# Side-chain choices in a minibinder for a putative RNA methylase

The target is a putative RNA methylase from Thermoprotei.

Target sequence: MSIKVPYVPTPTSVAMEIIKRTKPRPGEVIVDAGAGECNIVIEAARRFELIGLGIEKDPVLVKRCLERINAEGLRGRVYVAWGDIFQFNYSIADIVYLYLGTDVNKELAPILFSTLKRGARVVSHDFEIPGYKPTEVGSVKGPLRGHKYYLYIKT

Starting minibinder: MITAEELAKKLSDKSKPVLIAEPEKDEDGKMNIYYLPIGDVEVEKINVKNLSDEEIRKLHDKILEAVKKGEKPEIKIKEE

Predicted structure:
């Protein structure tokens, strides 16, 4: 028996409202950990005048991301790091956007919070980061459902 | 303004290679790969426009393996 589940991606507008809670300032660096084709990091860079960094380990998705960066005219403002989100130092980031799931967040958090600079903001879409207390929890209405966010500030 | 070289240096934890990519300025699907083994940042300009999914996966693995060894990747690009 096969089950067909309609795939409805989260609109970038929802992600932008969530990222807005980090109070982005022009020139800041946003990291999208697990960027896929970079839709979110591209729109955030454009909308909030940020420098964007997508982290993606799948080379096929990296290629698609580069094509989108080029098509959007964002060379020099949006970049892709090829690799696993667990292998990087996050000290460059002012803002980190996560949409990963609780188990992945748990594994990432020690690396993330040990390398982030003080005052950096982490916002996690839908999923808590176990072991850390958010400074803000809220929701954003999407077209099909409400979307939770959990905001953390590196102290 | 931050450069790919600066990003590569900042993202490194000094024990693992870092690969940063950005598109080349033309429409041919070229990309610039900046990599940092242990030492100075290197750049390789590679046309990926016509690479299949399998070929780009192999390219990634080849670059990463060479960089982990502290070597310059040997990238064979056929122009014919």
């Amino acid at each position: 028996m096969s089950i067909k589940v309609p795939y409805v991606p989260t609109p970038t507008s929802v992600a932008m409202e969530i990222i807005k809670r980090t109070k982005p300032r022009p020139g800041e660096v946003i990291v999208d950990a697990g960027a896929g084709e970079c839709n979110i990091v591209i729109e955030a860079a454009r909308r909030f005048e940020l420098i964007g960094l997508g982290i993606e380990k799948d080379p096929v998705l990296v290629k698609r991301c580069l094509e989108r960066i080029n098509a959007e005219g964002l060379r020099g403002r949006v970049y892709v790091a090829w690799g696993d989100i667990f292998q990087f130092n996050y000290s460059i980031a002012d803002i980190v956007y996560l949409y990963l799931g609780t188990d992945v967040n748990k594994e990432l958090a020690p690396i993330l919070f040990s390398t982030l600079k003080r005052g950096a903001r982490v916002v996690s879409h839908d999923f808590e980061i176990p072991g850390y207390k958010p400074t803000e929890v809220g929701s954003v209405k999407g077209p099909l459902r409400g979307h939770k966010y959990y905001l953390y500030i590196k102290t | 303004m931050i450069t790919a070289e600066e990003l590569a240096k900042k993202l490194s934890d000094k024990s693992k290679p870092v690969l940063i990519a950005e598109p080349e300025k033309d429409e041919d699907g070229k990309m610039n790969i900046y990599y940092l083994p242990i030492g100075d940042v290197e750049v390789e300009k590679i046309n990926v426009k016509n690479l299949s999914d399998e070929e780009i996966r192999k390219l990634h693995d080849k670059i990463l393996e060479a960089v982990k060894k502290g070597e310059k990747p040997e990238i064979k690009i056929k122009e014919e």

All structures and binding changes here are computed rather than measured.

## The binder's first strand and nearby loops

For binding to the target, D13H/I33V is predicted to be neutral. The binder's loop residue Asp13 only grazes target Gln87, whereas histidine rests against target Phe88 and Asn89. On the binder's second strand, the smaller Val33 still meets target Trp82, as isoleucine does. The added contact brings no net gain, so the starting design remains the baseline.

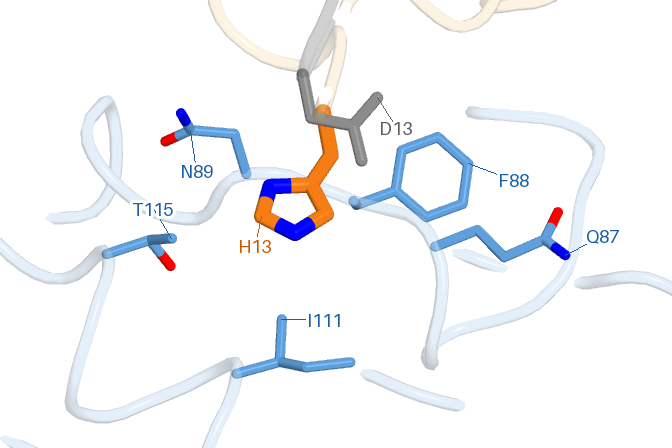
D13H beside target Gln87, Phe88 and Asn89, with the old side chain gray, the new one orange and the target's residues blue. Each close-up shows one of several predicted models, with close polar atoms joined by dashes; a bond that most other predictions lack is treated as absent in the text.

Here E24D/M31Q lowers predicted binding. In the baseline, binder Glu24 brushes target Asn70 and Arg75, while Met31, on the second strand, lies against target Leu66 and Trp82. The variant cannot be placed reliably, so its contacts are unknown. A polar amide plausibly suits that hydrophobic patch less well than methionine, though M31Q is not tested alone. Neither substitution is kept.

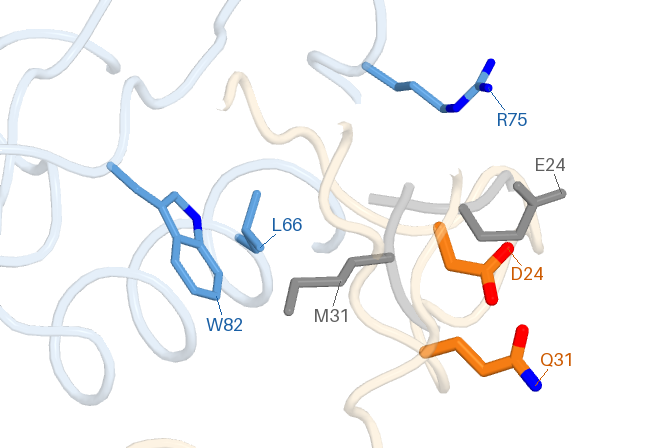
E24D/M31Q laid onto the earlier design's pose, near target Leu66, Arg75 and Trp82.

If V18I/E24D/I38N goes ahead, the baseline is expected to be far outperformed as a binder. Binder Val18, just before the first strand, hardly reaches target Phe88. Isoleucine, one carbon larger, fits against target Ala81, Gly83 and Phe88. Binder Asp24 stays as peripheral as glutamate, and position 38 has no lasting contact either way. Elsewhere, binder Pro23 gains target Leu66, and binder Ile2 loses target Ile92. Fuller hydrophobic packing at position 18 is a likely explanation, but the substitutions are not separated. All three enter the new baseline.

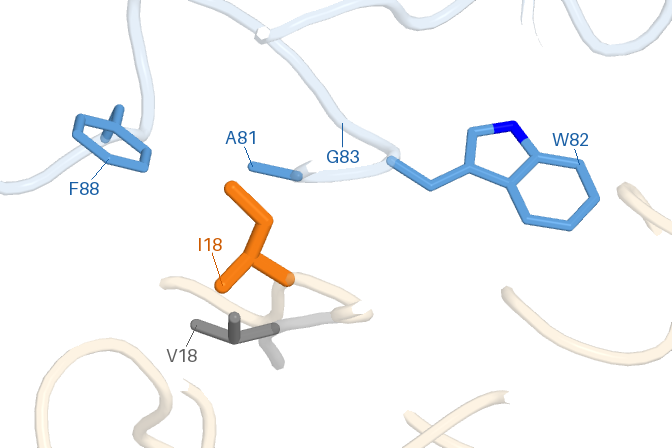
V18I with target Ala81, Trp82, Gly83 and Phe88.

With T3I/D24N in place, modelled binding is weaker than for the baseline. Binder position 3 only skims target Tyr79 with either side chain. Binder Asn24 remains near target Arg75 but loses aspartate's faint touch on target Asn70. Removing a negative charge near arginine may cost some attraction, although such light contacts leave the cause uncertain. The baseline stands.

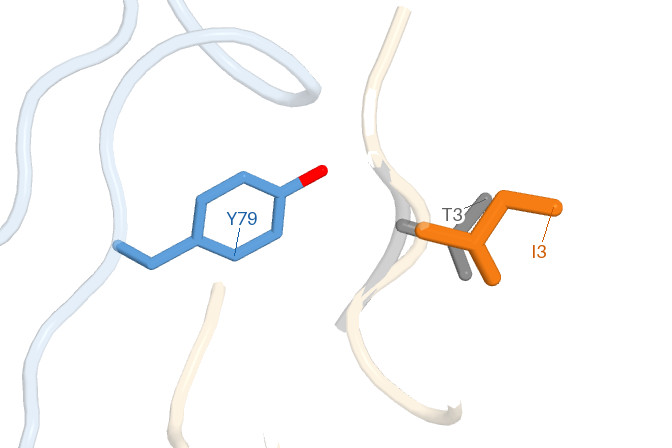
T3I next to target Tyr79.

## The second helix and the strand pairing

The K16F/D53A variant is predicted to enhance affinity. In a binder loop, Phe16 lies against target Gln87 as lysine does, offering an aromatic face in place of a flexible, charged chain. In the second helix, Asp53 rests on target Val60, while alanine only brushes target Pro59 and Val60.

Other contacts shift too. Binder Ile56 gains target Trp82, and binder His60 leaves target Pro59 and hydrogen-bonds to the Trp82 backbone. Binder Pro23 trades packing on target Leu66 for Arg75, and the backbone of binder Leu51 loses a hydrogen bond to target Lys63. The benefit could come from either substitution, perhaps through this rearrangement, and both are carried forward.

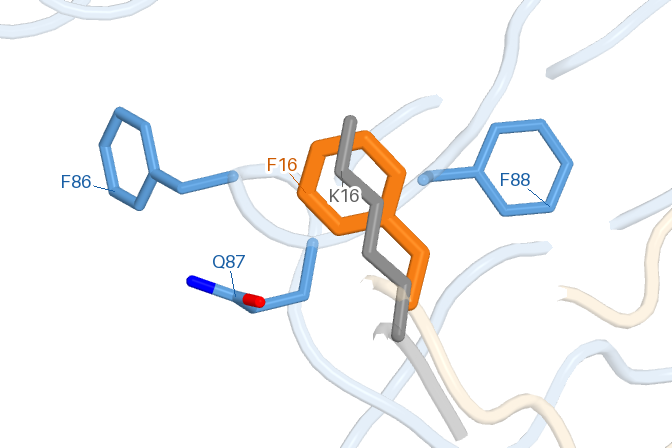
K16F with target Phe86, Gln87 and Phe88.

For predicted binding, K10F/A21F/P23Q is severely detrimental. In the baseline, binder Lys10 leans on target Ile92. On the first strand, Ala21 touches target Leu66 and pairs its backbone with target Val80, while binder Pro23 nestles against target Ile69, Asn70 and Arg75 and makes a backbone hydrogen bond to that arginine. No trustworthy pose emerges for the variant. A bulky ring may crowd the paired strands, and glutamine lacks proline's compact rigidity, but the blame cannot be assigned. All three are dropped.

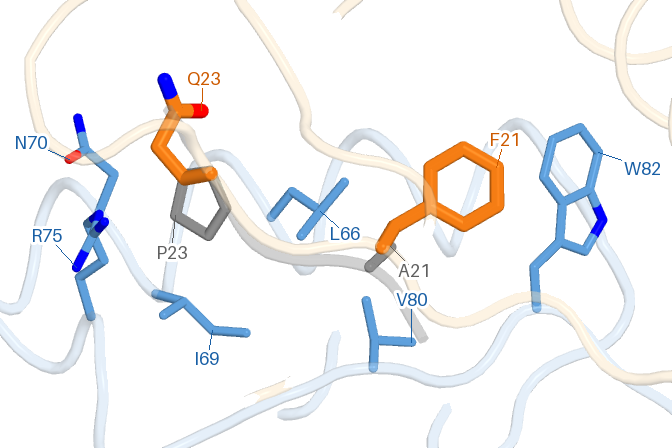
A21F and P23Q among target Leu66, Ile69, Asn70, Arg75, Val80 and Trp82.

Here P37R/I56L raises computed binding. In the binder's second helix, Ile56 contacts target Pro59 and Trp82, whereas leucine contacts target Pro59 and Lys63. Binder Ile2 regains target Ile92, and binder Ile18 loses target Ala81. Leucine branches farther from the backbone and generally suits helices better, which may help. Binder position 37, on the second strand, has no stable contact before or after, though replacing its proline could act indirectly. Both substitutions join the baseline.

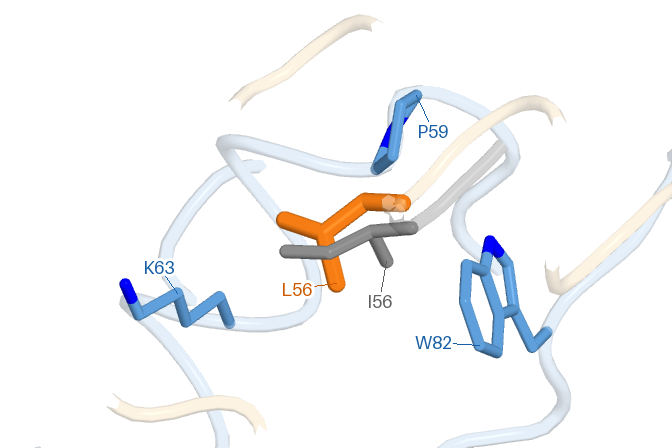
I56L with target Pro59, Lys63 and Trp82.

If L19T/A21Q is made, the baseline is expected to remain the better binder. Both first-strand positions keep their backbone hydrogen bonds, 19 to target Trp82 and 21 to target Val80. Binder Gln21 retains the contact with target Leu66 and even adds packing on Trp82 and a hydrogen bond to its backbone. The contacts therefore do not explain the loss. Burying an amide may cost more than it returns, or the binder may miss its leucine. The variant is set aside.

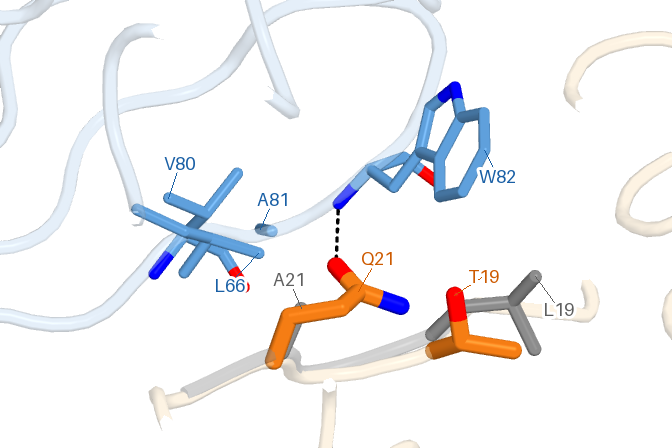
L19T/A21Q alongside target Leu66, Val80, Ala81 and Trp82.

## The first helix and outlying positions

With L11V/E74K/K78A in place, predicted binding is about the same as for the baseline. In the binder's first helix, Val11 reaches target Phe88 and Ile92 just as leucine does, so a smaller hydrophobic side chain seems sufficient. Binder loop positions 74 and 78 make no lasting contact in either form. Binder Ile2 loses target Ile92 with no evident net cost. The baseline is unchanged.

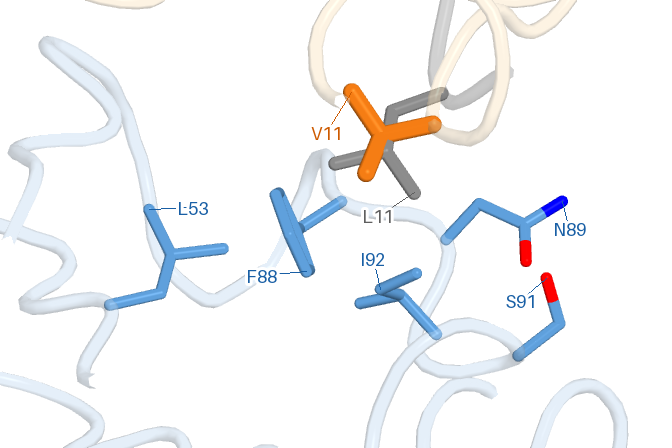
L11V with target Leu53, Phe88 and Ile92.

The K10A/I77H variant is modelled as an affinity-neutral change. Shortening binder Lys10 removes its contact with target Ile92, which binder Ile2 also loses, while binder Lys14 gains target Asn89. Position 77, in a binder loop, does not engage the target steadily with either residue. The Lys10 contact appears dispensable or easily offset. Neither substitution is adopted.

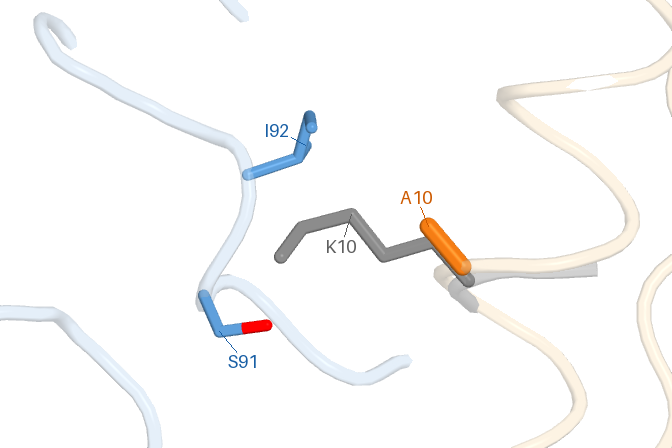
K10A near target Ser91 and Ile92.

For binding to the target, K10A/V48A/L64V is computed to be neutral. Binder Ala10 and Ile2 again lose target Ile92. Binder loop residue 48 hydrogen-bonds to target Lys63 through its backbone, which alanine supplies as well as valine, and position 64 in the second helix has no steady contact. Target Trp82 loses binder Met31 but gains binder Leu56, possibly an even trade. The baseline stays.

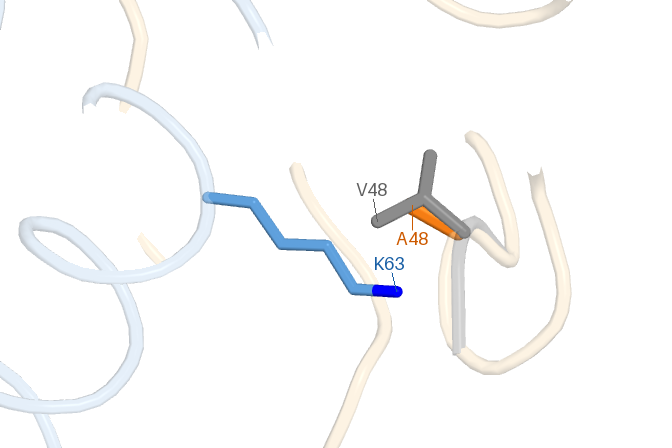
V48A beside target Lys63.

Here L11V/L64V keeps predicted binding steady. Binder Val11 preserves the contacts with target Phe88 and Ile92, and binder Val64 adds none. Binder Leu7 now reaches target Leu53, and binder Ile18 reaches target Ala81 and Trp82. Extra contacts need not improve a design, and this variant is not kept.

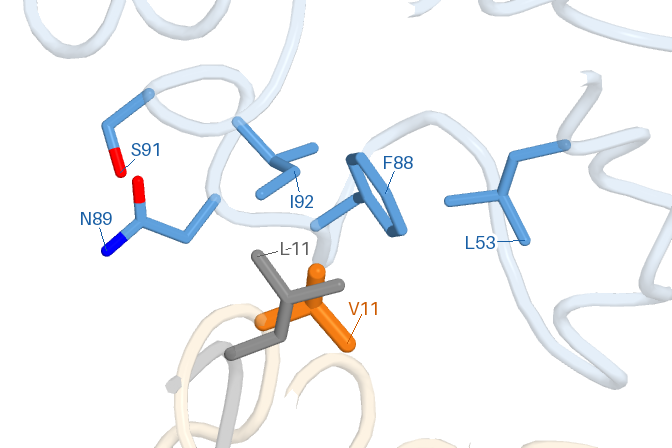
L11V among target Leu53, Phe88, Asn89 and Ile92.

If L11V/D26E goes ahead, the baseline is expected to be matched as a binder. Binder Val11 again sits against target Phe88 and Ile92, while binder Ile2 slips off the latter. Lengthening the binder's Asp26 to glutamate preserves the charge at a loop position with no persistent contact, so little change is unsurprising. The baseline is retained.

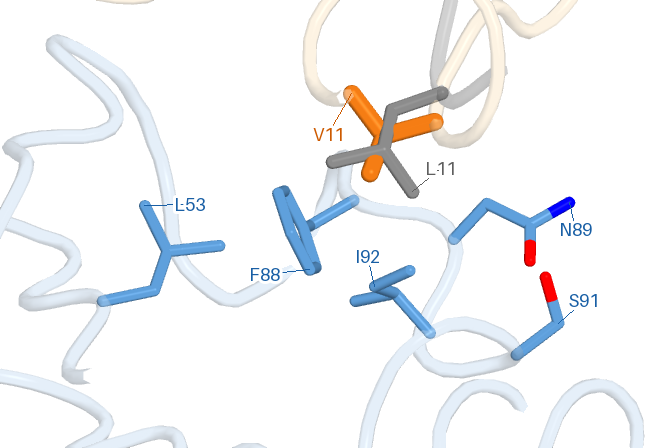
L11V shown with target Phe88, Ser91 and Ile92.

With K10A/L11V/K62E in place, modelled binding is about level with the baseline. Binder Ala10 only grazes target Ile92 and binder Ile2 loses it, but binder Val11 still covers both that residue and target Phe88. The charge reversal at position 62, in the second helix, involves no stable contact. This patch seems to tolerate trimming two neighbours at once, though nothing is carried forward.

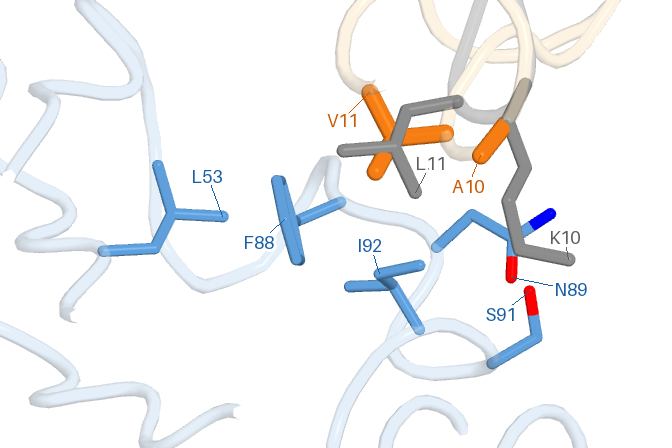
K10A and L11V with target Leu53, Phe88 and Ile92.

The K10R/K25Q variant is predicted to leave affinity about unchanged. Binder Arg10 rests on target Ile92, and the binder's loop residue Gln25 on target Arg75, as the lysines do. Both replacements keep a run of methylene groups, which may be all these contacts use. The baseline holds.

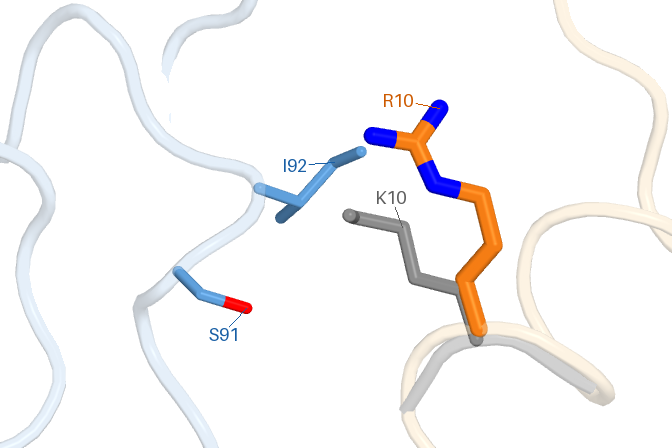
K10R next to target Ser91 and Ile92.

## Around target Trp82 and Phe88

For predicted binding, I18L/I33E/R57F is strongly detrimental. In the baseline, binder Ile18 meets target Phe88, binder Ile33 meets target Trp82, and binder Arg57 lightly touches target Pro59. The variant's placement is too uncertain to give new contacts. Valine is tolerated at position 33 in an earlier variant, so a charge against the tryptophan ring is a reasonable suspect. Altered branching at 18 or the new ring at 57 could also contribute. None is kept.

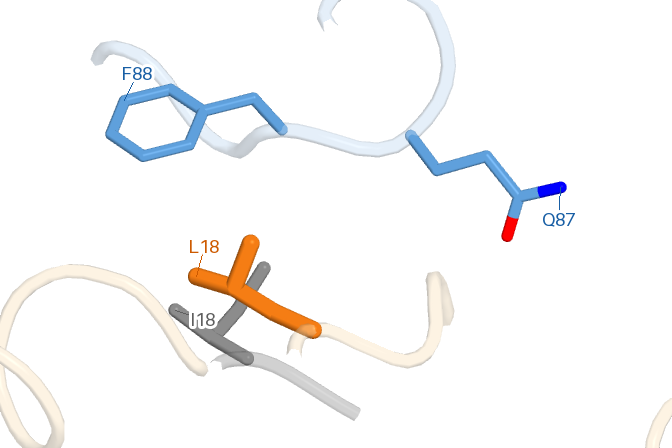
I18L with target Gln87 and Phe88.

## The interface as a whole

The best design carries K16F/V18I/E24D/P37R/I38N/D53A/I56L and is predicted to bind far better than the start, with a confidently modelled interface.

Final sequence: MITAEELAKKLSDKSFPILIAEPDKDEDGKMNIYYLRNGDVEVEKINVKNLSAEELRKLHDKILEAVKKGEKPEIKIKEE

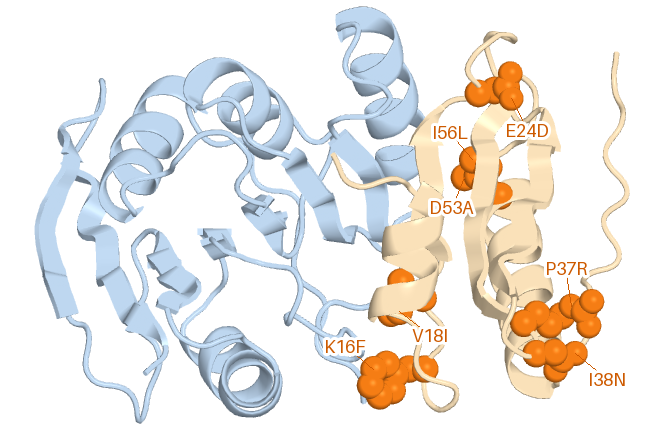
The whole final complex, with the target pale blue, the binder pale orange and side chains that differ from the start as orange spheres.

The predictions favor a binder whose first strand pairs with the target, with backbone hydrogen bonds from Leu19 and Ala21 to target Trp82 and Val80. Along that strand, binder Ile20 covers target Tyr79 and Ala81, binder Glu22 forms a salt bridge with target Arg75, and binder Pro23 fits against target Ile69 and Asn70. The better designs keep binder position 21 small, 23 a proline and 24 acidic.

Around the strand, they favor mostly hydrophobic side chains: binder Phe16 and Ile18 on target Phe88, binder Met31 and Ile33 with His60 on target Trp82, and binder Leu56 on target Pro59 and Lys63. Binder Ile2, Ala4 and Leu7 gather around target Tyr79. Other binder positions are more permissive, with 10 accepting lysine, arginine or alanine, 11 leucine or valine, and 48 valine or alanine.

Because every variant combines substitutions, these single-position preferences are inferences. Within that limit, the predictions argue against enlarging binder Ala21, replacing Pro23, removing the charge at 24, or putting polar or charged side chains at 31 and 33, where the binder faces target Trp82.